Side-chain replacements in a minibinder for a Knr4/Smi1-like protein

The target is a Knr4/Smi1-like domain-containing protein from Pseudomonadota.

Target sequence: MHTIKHILEKFSNDPRIDVFPSDSPLPILPNCLSYPPDLAEFYKLCGGAQLFSPKNESISFTILPPQQIKQSNTEIVCTPCDDDISSSWYLICKTYNNDYISIDLSIERSGRCYDSNFEIHGVAGSCPIIALSFKELLMSIYTSDGDDIFWRNRNYGDAYD

Starting binder sequence: SLSQKAREKMKELLKEVFKDGDLDIDDVSDYMEEKGVRDYVEDDEEYDLFLEVFKRRIRIYKKNR

This is the structural model for those sequences.
Amino acid sequence: MHTIKHILEKFSNDPRIDVFPSDSPLPILPNCLSYPPDLAEFYKLCGGAQLFSPKNESISFTILPPQQIKQSNTEIVCTPCDDDISSSWYLICKTYNNDYISIDLSIERSGRCYDSNFEIHGVAGSCPIIALSFKELLMSIYTSDGDDIFWRNRNYGDAYD
Amino acid sequence: SLSQKAREKMKELLKEVFKDGDLDIDDVSDYMEEKGVRDYVEDDEEYDLFLEVFKRRIRIYKKNR
Repeated sequence: MHTIKHILEKFSNDPRIDVFPSDSPLPILPNCLSYPPDLAEFYKLCGGAQLFSPKNESISFTILPPQQIKQSNTEIVCTPCDDDISSSWYLICKTYNNDYISIDLSIERSGRCYDSNFEIHGVAGSCPIIALSFKELLMSIYTSDGDDIFWRNRNYGDAYD
Repeated sequence: SLSQKAREKMKELLKEVFKDGDLDIDDVSDYMEEKGVRDYVEDDEEYDLFLEVFKRRIRIYKKNR
């Protein structure tokens, strides 16, 4: 059981992690979307984080600053795809190889995180759910120690069912 | 995995295709040759991956427009 404050204490005490200052508000969302409370609390307390270093053969992760949080489809596939379930997916994390993790901001699937790498983003049957909340995403990255793709052996199913 | 150069080229082409909206899946290979995609990939394996991903993106767009 972890609070956002407890997680940020762990991050701040870890020399492998750089926690960014809180400089910008989260972007305004369409009426049908909302930020999960754990995500909202995180961005009240900081502006993202760099977990592990890309220089050390670590699998590193950047929890994105608010300025880089936007609809995943517009960045990854260059169109909103308004009628697809991925239309509620927003960028939340950038991985060591410049791929993305998305978070679902719909009410129905609030806080689910997906592997949105360039080759599989939005592809039914090939797009795994990798965390069930923003808090779980943060702790999964932290406990990975930069050693592994933490979701490789995880089985939360496909984003499309 | 697609290189950063290949990904940037694919995004450029997707924006062009989505602006016009009419690239037939059967014409994708010829379109890629016309646009010089071979200059943005390292080898045939990356070219084939580019073709696969590019077609998939176009199919998804057509179903959601």

Nothing here rests on measurement; structures and outcomes alike are computed predictions.

1. The first design makes the replacement R57->H in binder helix 3, where the arginine lies against target V77 and hydrogen-bonds to the backbone of F118 and H121. Predicted binding is weaker. Histidine keeps the V77 and F118 interactions but loses the bond to H121, suggesting that a short ring suits this site less than a long, flexible cation.

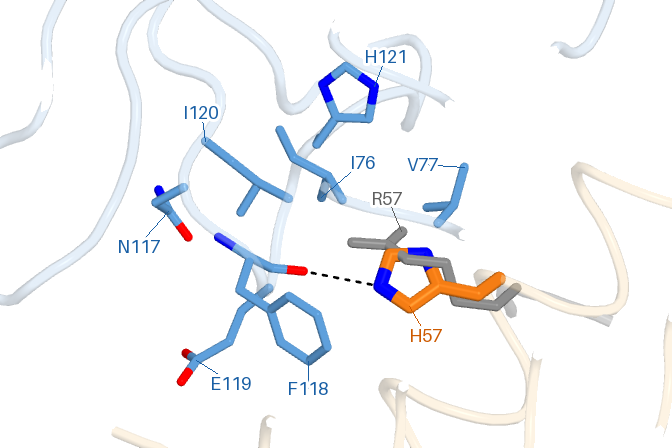
R57->H near target V77, F118 and H121, with the old side chain gray, the new one orange and target residues blue. These views use one predicted model apiece and draw its polar contacts as dashes; only those that persist from model to model count as bonds in the text.

2. Q4->A trims a helix 1 residue that touches target N98, while R57->Y changes the same arginine. The design is inferior by the score. Alanine makes no lasting contact, and tyrosine rests on target V77 and F118 but loses the H121 bond. Either replacement could be responsible.

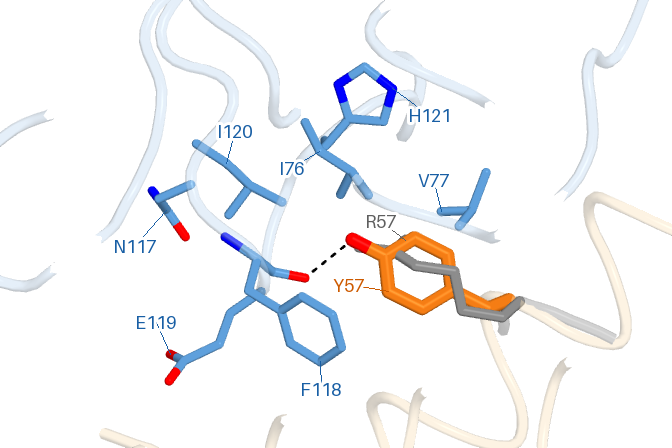
R57->Y beside target V77, F118 and H121.

3. L2->I alters a loop residue lying on target F118 and E119, and R7->Q replaces a helix 1 arginine that touches F118 and forms a salt bridge with target D99. The pair is predicted to strengthen binding, and this design becomes the parent sequence. Isoleucine preserves the leucine's contacts, including a backbone hydrogen bond to E119, and glutamine stays on F118. The salt bridge appears dispensable, though neither replacement can be credited alone.

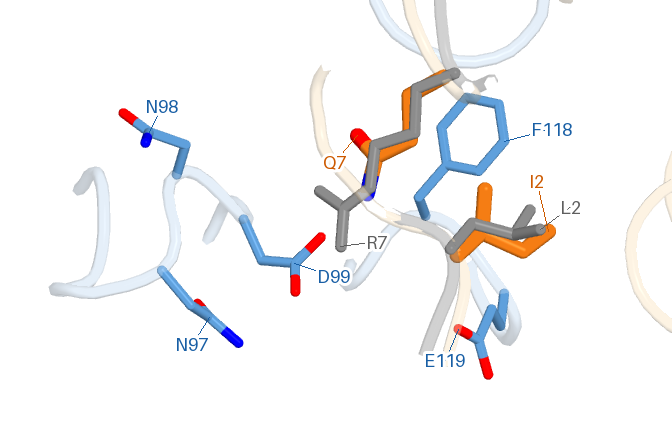
L2->I and R7->Q near target D99, F118 and E119.

4. I2->Y puts an aromatic ring in place of the isoleucine against target F118 and E119. Predicted binding is much weaker. The model finds no reliable placement for the binder, perhaps because this spot accommodates only a compact side chain.

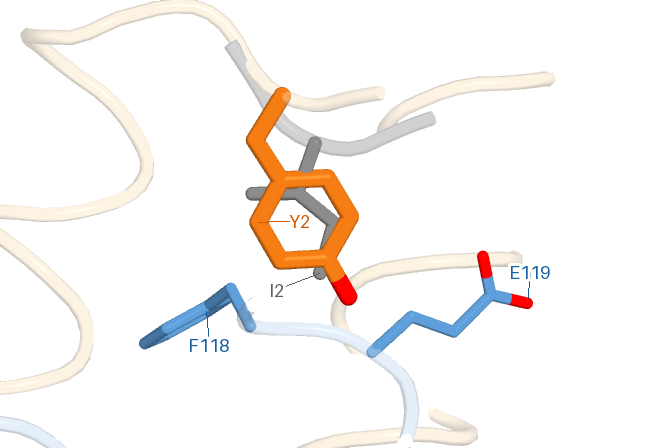
I2->Y beside target F118 and E119.

5. I2->R changes that isoleucine again, and N64->D alters a helix 3 residue that grazes target D83. By the score, the design is far inferior. Its binding arrangement is uncertain, but arginine may fit position 2 poorly, or aspartate may be repelled by the target's acidic D82 to D84 stretch.

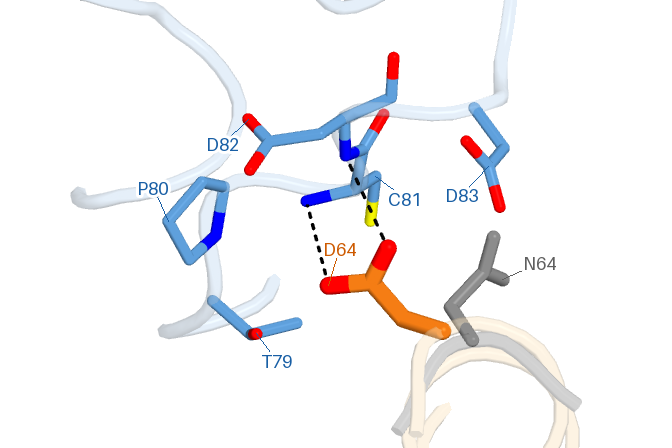
N64->D near target C81, D82 and D83.

6. R57->K exchanges one cation for another. In the parent sequence, the arginine touches target V77 and F118 and hydrogen-bonds to the backbone of I76 and F118. Predicted binding is stronger, and K57 is carried forward. Lysine retains all but the I76 bond, while binder V53 gains contact with target F118 and E119, and binder I60 with G122. The slimmer side chain may let helix 3 settle more closely.

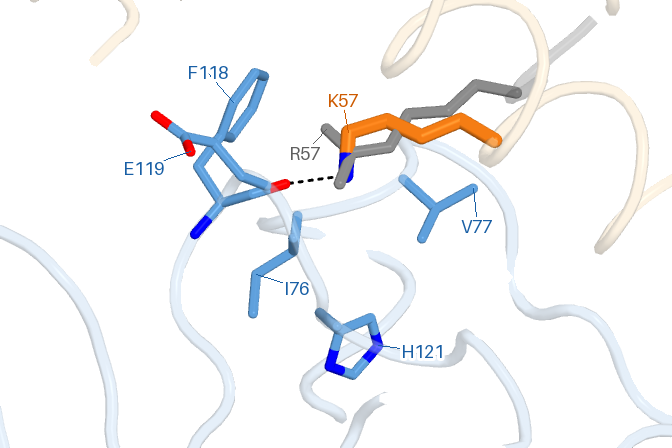
R57->K among target I76, V77 and F118.

7. K11->L and K63->L replace two lysines, which form salt bridges with target E75 and D84, respectively; K11 also lies on C78 and F118. Together they are predicted to weaken binding greatly. L11 keeps the nonpolar contacts, but L63 has no steady partner and both bridges disappear. Losing charge pairing with this acidic surface is the likely cost, although each lysine's share is unknown.

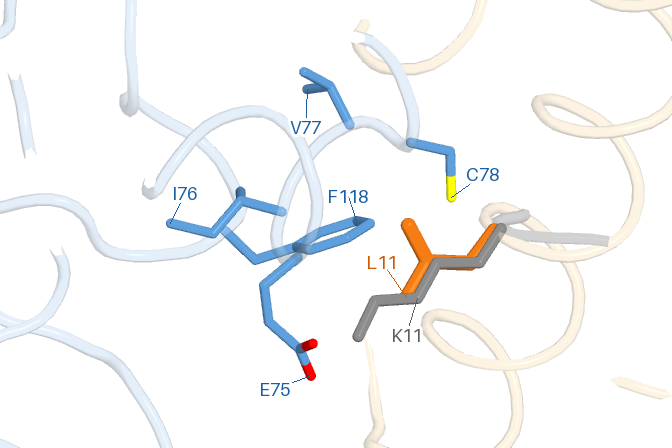
K11->L near target E75, C78 and F118.

8. Q4->E changes a residue that now only brushes target N98, and I60->E replaces a helix 3 isoleucine resting on target C81, D84 and G122. The design proves far inferior by the score. E4 hydrogen-bonds to N98, while E60 abandons the isoleucine's partners for target V123. A carboxylate near D84 is plausibly the larger problem.

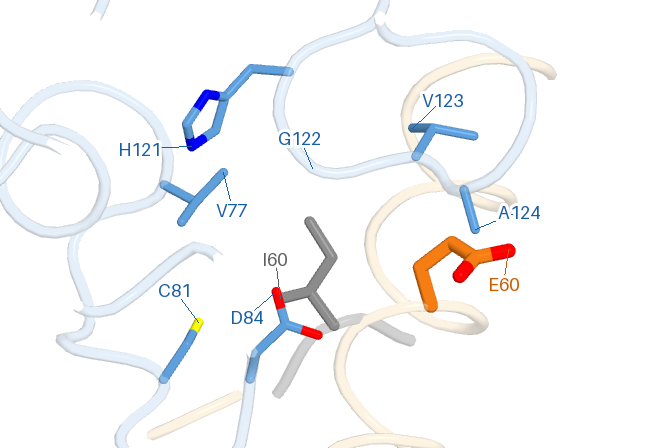
I60->E near target C81, D84, G122 and V123.

9. L14->I alters a helix 1 contact with target C78, and K57->W replaces the lysine on V77 and F118. Predicted binding is far weaker. I14 only skims V77 and C78, and tryptophan keeps V77 but loses F118, hydrogen bond included. Binder V53 and I60 also lose contacts, as though the bulky ring displaced helix 3, though I14 may contribute.

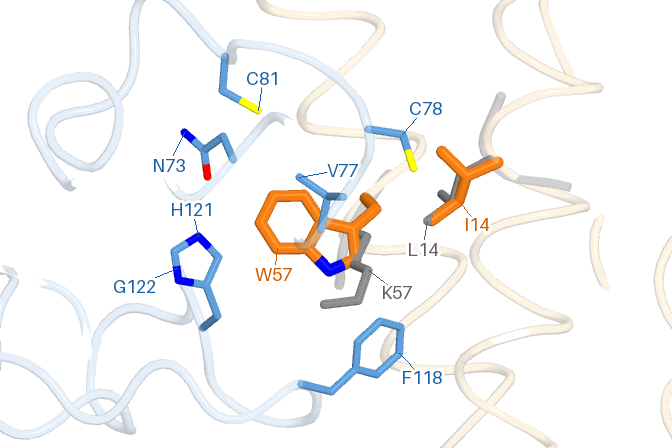
L14->I and K57->W near target V77, C78 and F118.

10. I60->L changes the residue on target C81, D84 and G122, and Y61->W enlarges the neighboring ring on target T79. This design is superior by the score and becomes the parent sequence. Leucine trades G122 for V77 while holding C81 and D84, and tryptophan remains on T79. Better nonpolar packing is a reasonable explanation, but the two effects cannot be separated.

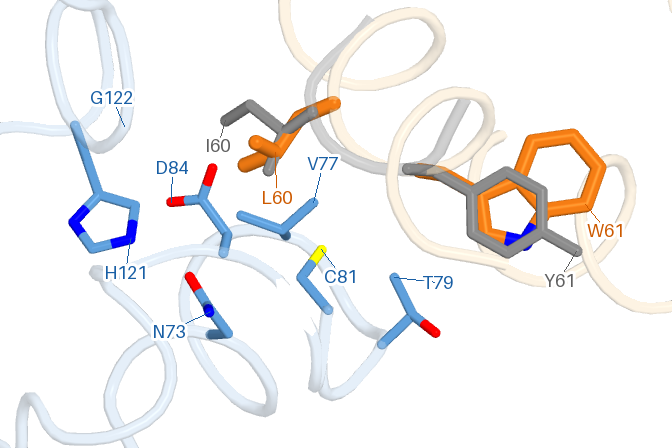
I60->L and Y61->W near target V77, T79, C81 and D84.

11. V53->I enlarges a helix 3 residue touching target F118 and E119, while L60->K replaces the leucine on V77, C81 and D84. The combination is predicted to weaken binding. K60 forms a salt bridge with D84 and hydrogen bonds to target Y160 and the G122 backbone, but gives up the leucine's packing. I53 loses F118, and binder W61 shifts off T79. The polar gains apparently fail to repay these losses.

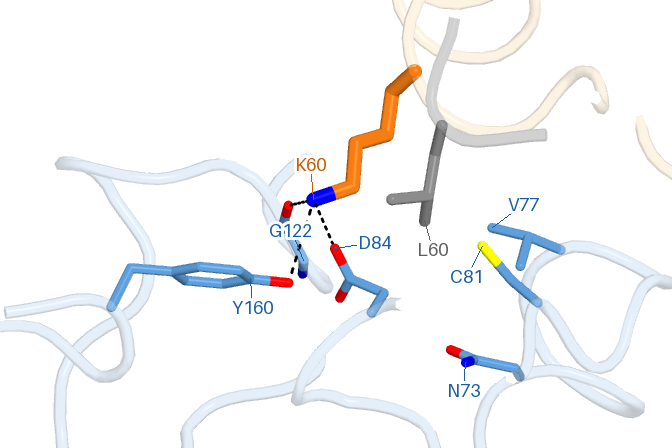
L60->K near target D84, G122 and Y160.

12. M10->K replaces a helix 1 methionine lying on target F118, and L60->E changes the same leucine. Predicted binding is much weaker, with no dependable model of the complex. Both replacements put charge into nonpolar contacts, and E60 again brings an acid toward target D84, so either could be the cause.

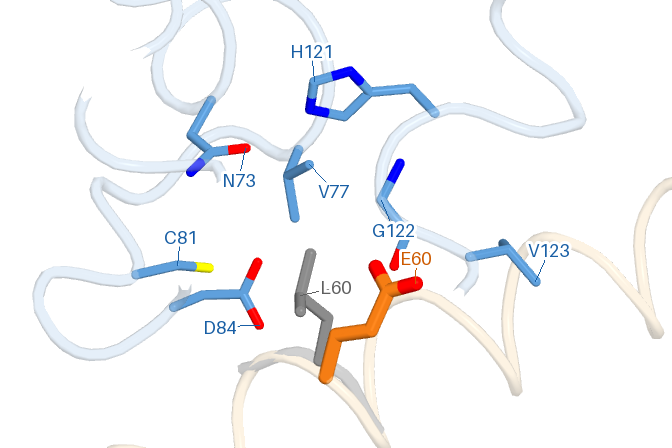
L60->E, overlaid on the parent's pose, near target V77, C81 and D84.

13. V53->S alters the valine on target F118 and E119, and K57->R restores arginine where lysine meets V77 and F118. The score places this design far below the parent sequence. Arginine reproduces the lysine's contacts, but serine scarcely reaches F118, and binder L60 loses V77 and D84. Lost valine packing probably adds to the disadvantage of arginine seen in design 6.

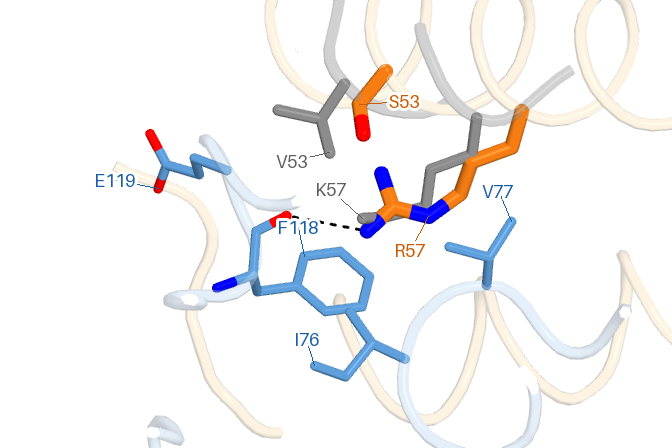
V53->S and K57->R beside target V77, F118 and E119.

14. Q7->N shortens a side chain touching target F118, and K57->E reverses the charge of the lysine bonded to that residue's backbone. These replacements are predicted to weaken binding sharply. No trustworthy complex emerges. Glutamate cannot donate the lysine's hydrogen bond, a plausible cause, though asparagine may also matter.

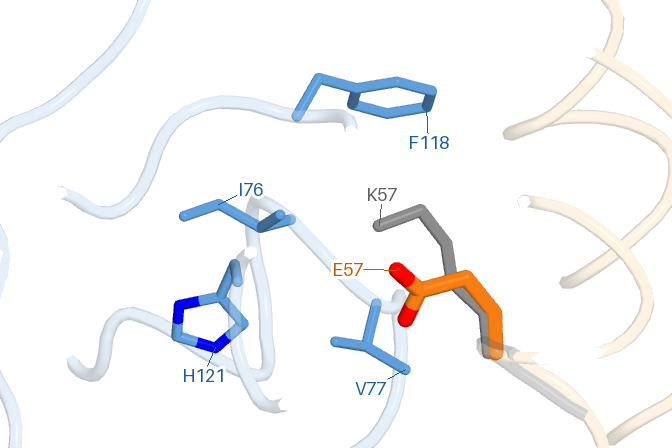
K57->E, overlaid on the parent's pose, near target V77 and F118.

15. Q4->D places an acid where glutamine touches target N98. Predicted binding is essentially unchanged, and the parent sequence stays. Aspartate hydrogen-bonds to N98 with no evident benefit. This tolerance supports the inference that E60, more than E4, accounts for design 8.

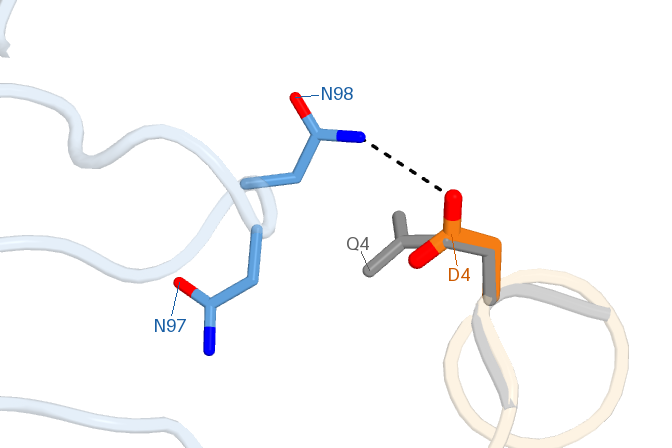
Q4->D beside target N97 and N98.

16. Q4->M and Q7->R replace the glutamines on target N98 and F118, respectively. By the score the design is about level with the parent sequence, which is retained. Methionine rests on N98, while arginine keeps F118, regains the D99 salt bridge and bonds to the N98 backbone. These extra interactions bring no net gain, perhaps because they compete with water.

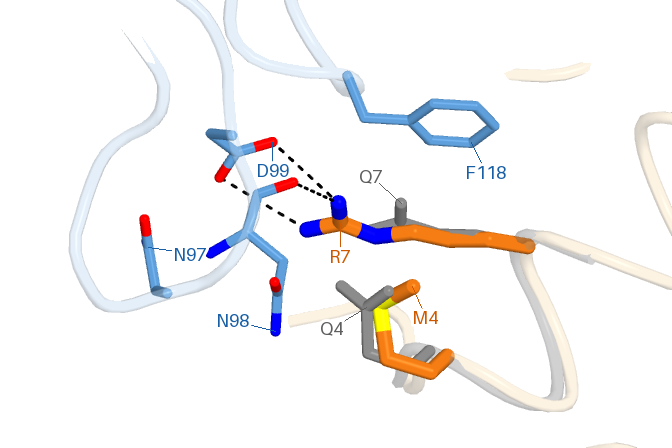
Q4->M and Q7->R near target N98, D99 and F118.

17. M10->Y replaces the methionine on target F118. N64->Y replaces an asparagine that now touches target C81, D83 and D84 and hydrogen-bonds to the D84 backbone. Predicted binding is far weaker, and the binder's position is unresolved. Either ring might crowd its site, but there are no reliable contacts to show this.

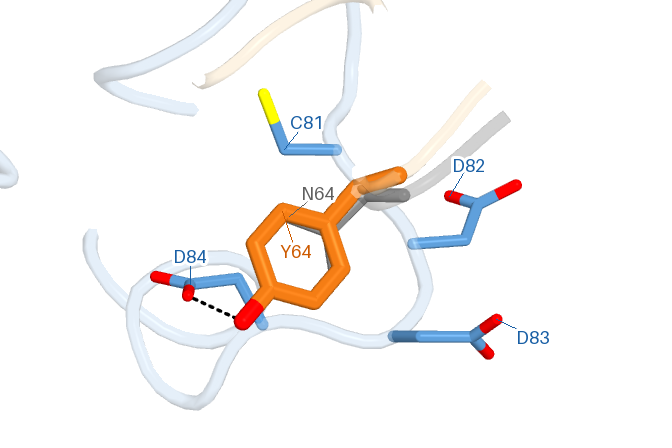
N64->Y near target C81, D83 and D84.

18. F18->R replaces a helix 1 ring lying across target V77, C78 and T79. The design is inferior by the score. Arginine makes only glancing contact with C78 and T79, and binder K57 loses V77. This uncharged patch seems to prefer a broad hydrophobic face.

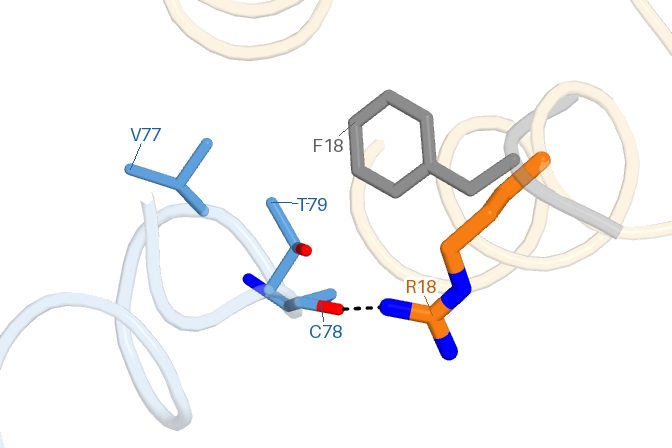
F18->R beside target V77, C78 and T79.

The best sequence is design 10, which carries L2->I, R7->Q, R57->K, I60->L and Y61->W. Its interface is modelled with confidence, and its predicted binding is far stronger than that of the starting binder.

Final binder sequence: SISQKAQEKMKELLKEVFKDGDLDIDDVSDYMEEKGVRDYVEDDEEYDLFLEVFKRKIRLWKKNR

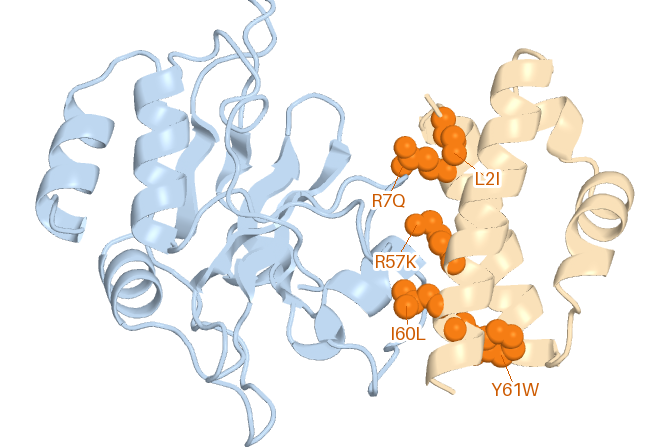
The final complex, with the target pale blue, the binder pale orange and side chains that differ from the start as orange spheres.

The predictions favor a binder that covers two largely nonpolar patches. Around target F118 and E119, they favor modest aliphatic side chains at binder positions 2, 10 and 53, with hydrogen bonds to the target backbone from K57 and R56. Along target V77 to C81, they favor aromatic rings at binder positions 18 and 61 and leucine at 60. Flanking polar contacts are worth keeping: binder K11 with target E75, and binder K63 and N64 near D84. Binder position 4 tolerates varied chemistry, and position 7 accepts glutamine or arginine.

The predictions disfavor rings at binder positions 2 and 57 and arginine at 18. On the less certain evidence of paired replacements, they also disfavor acids at 57, 60 and 64, charge or bulk at 10, and loss of both lysines 11 and 63. New salt bridges appear to be a poor exchange for close nonpolar packing.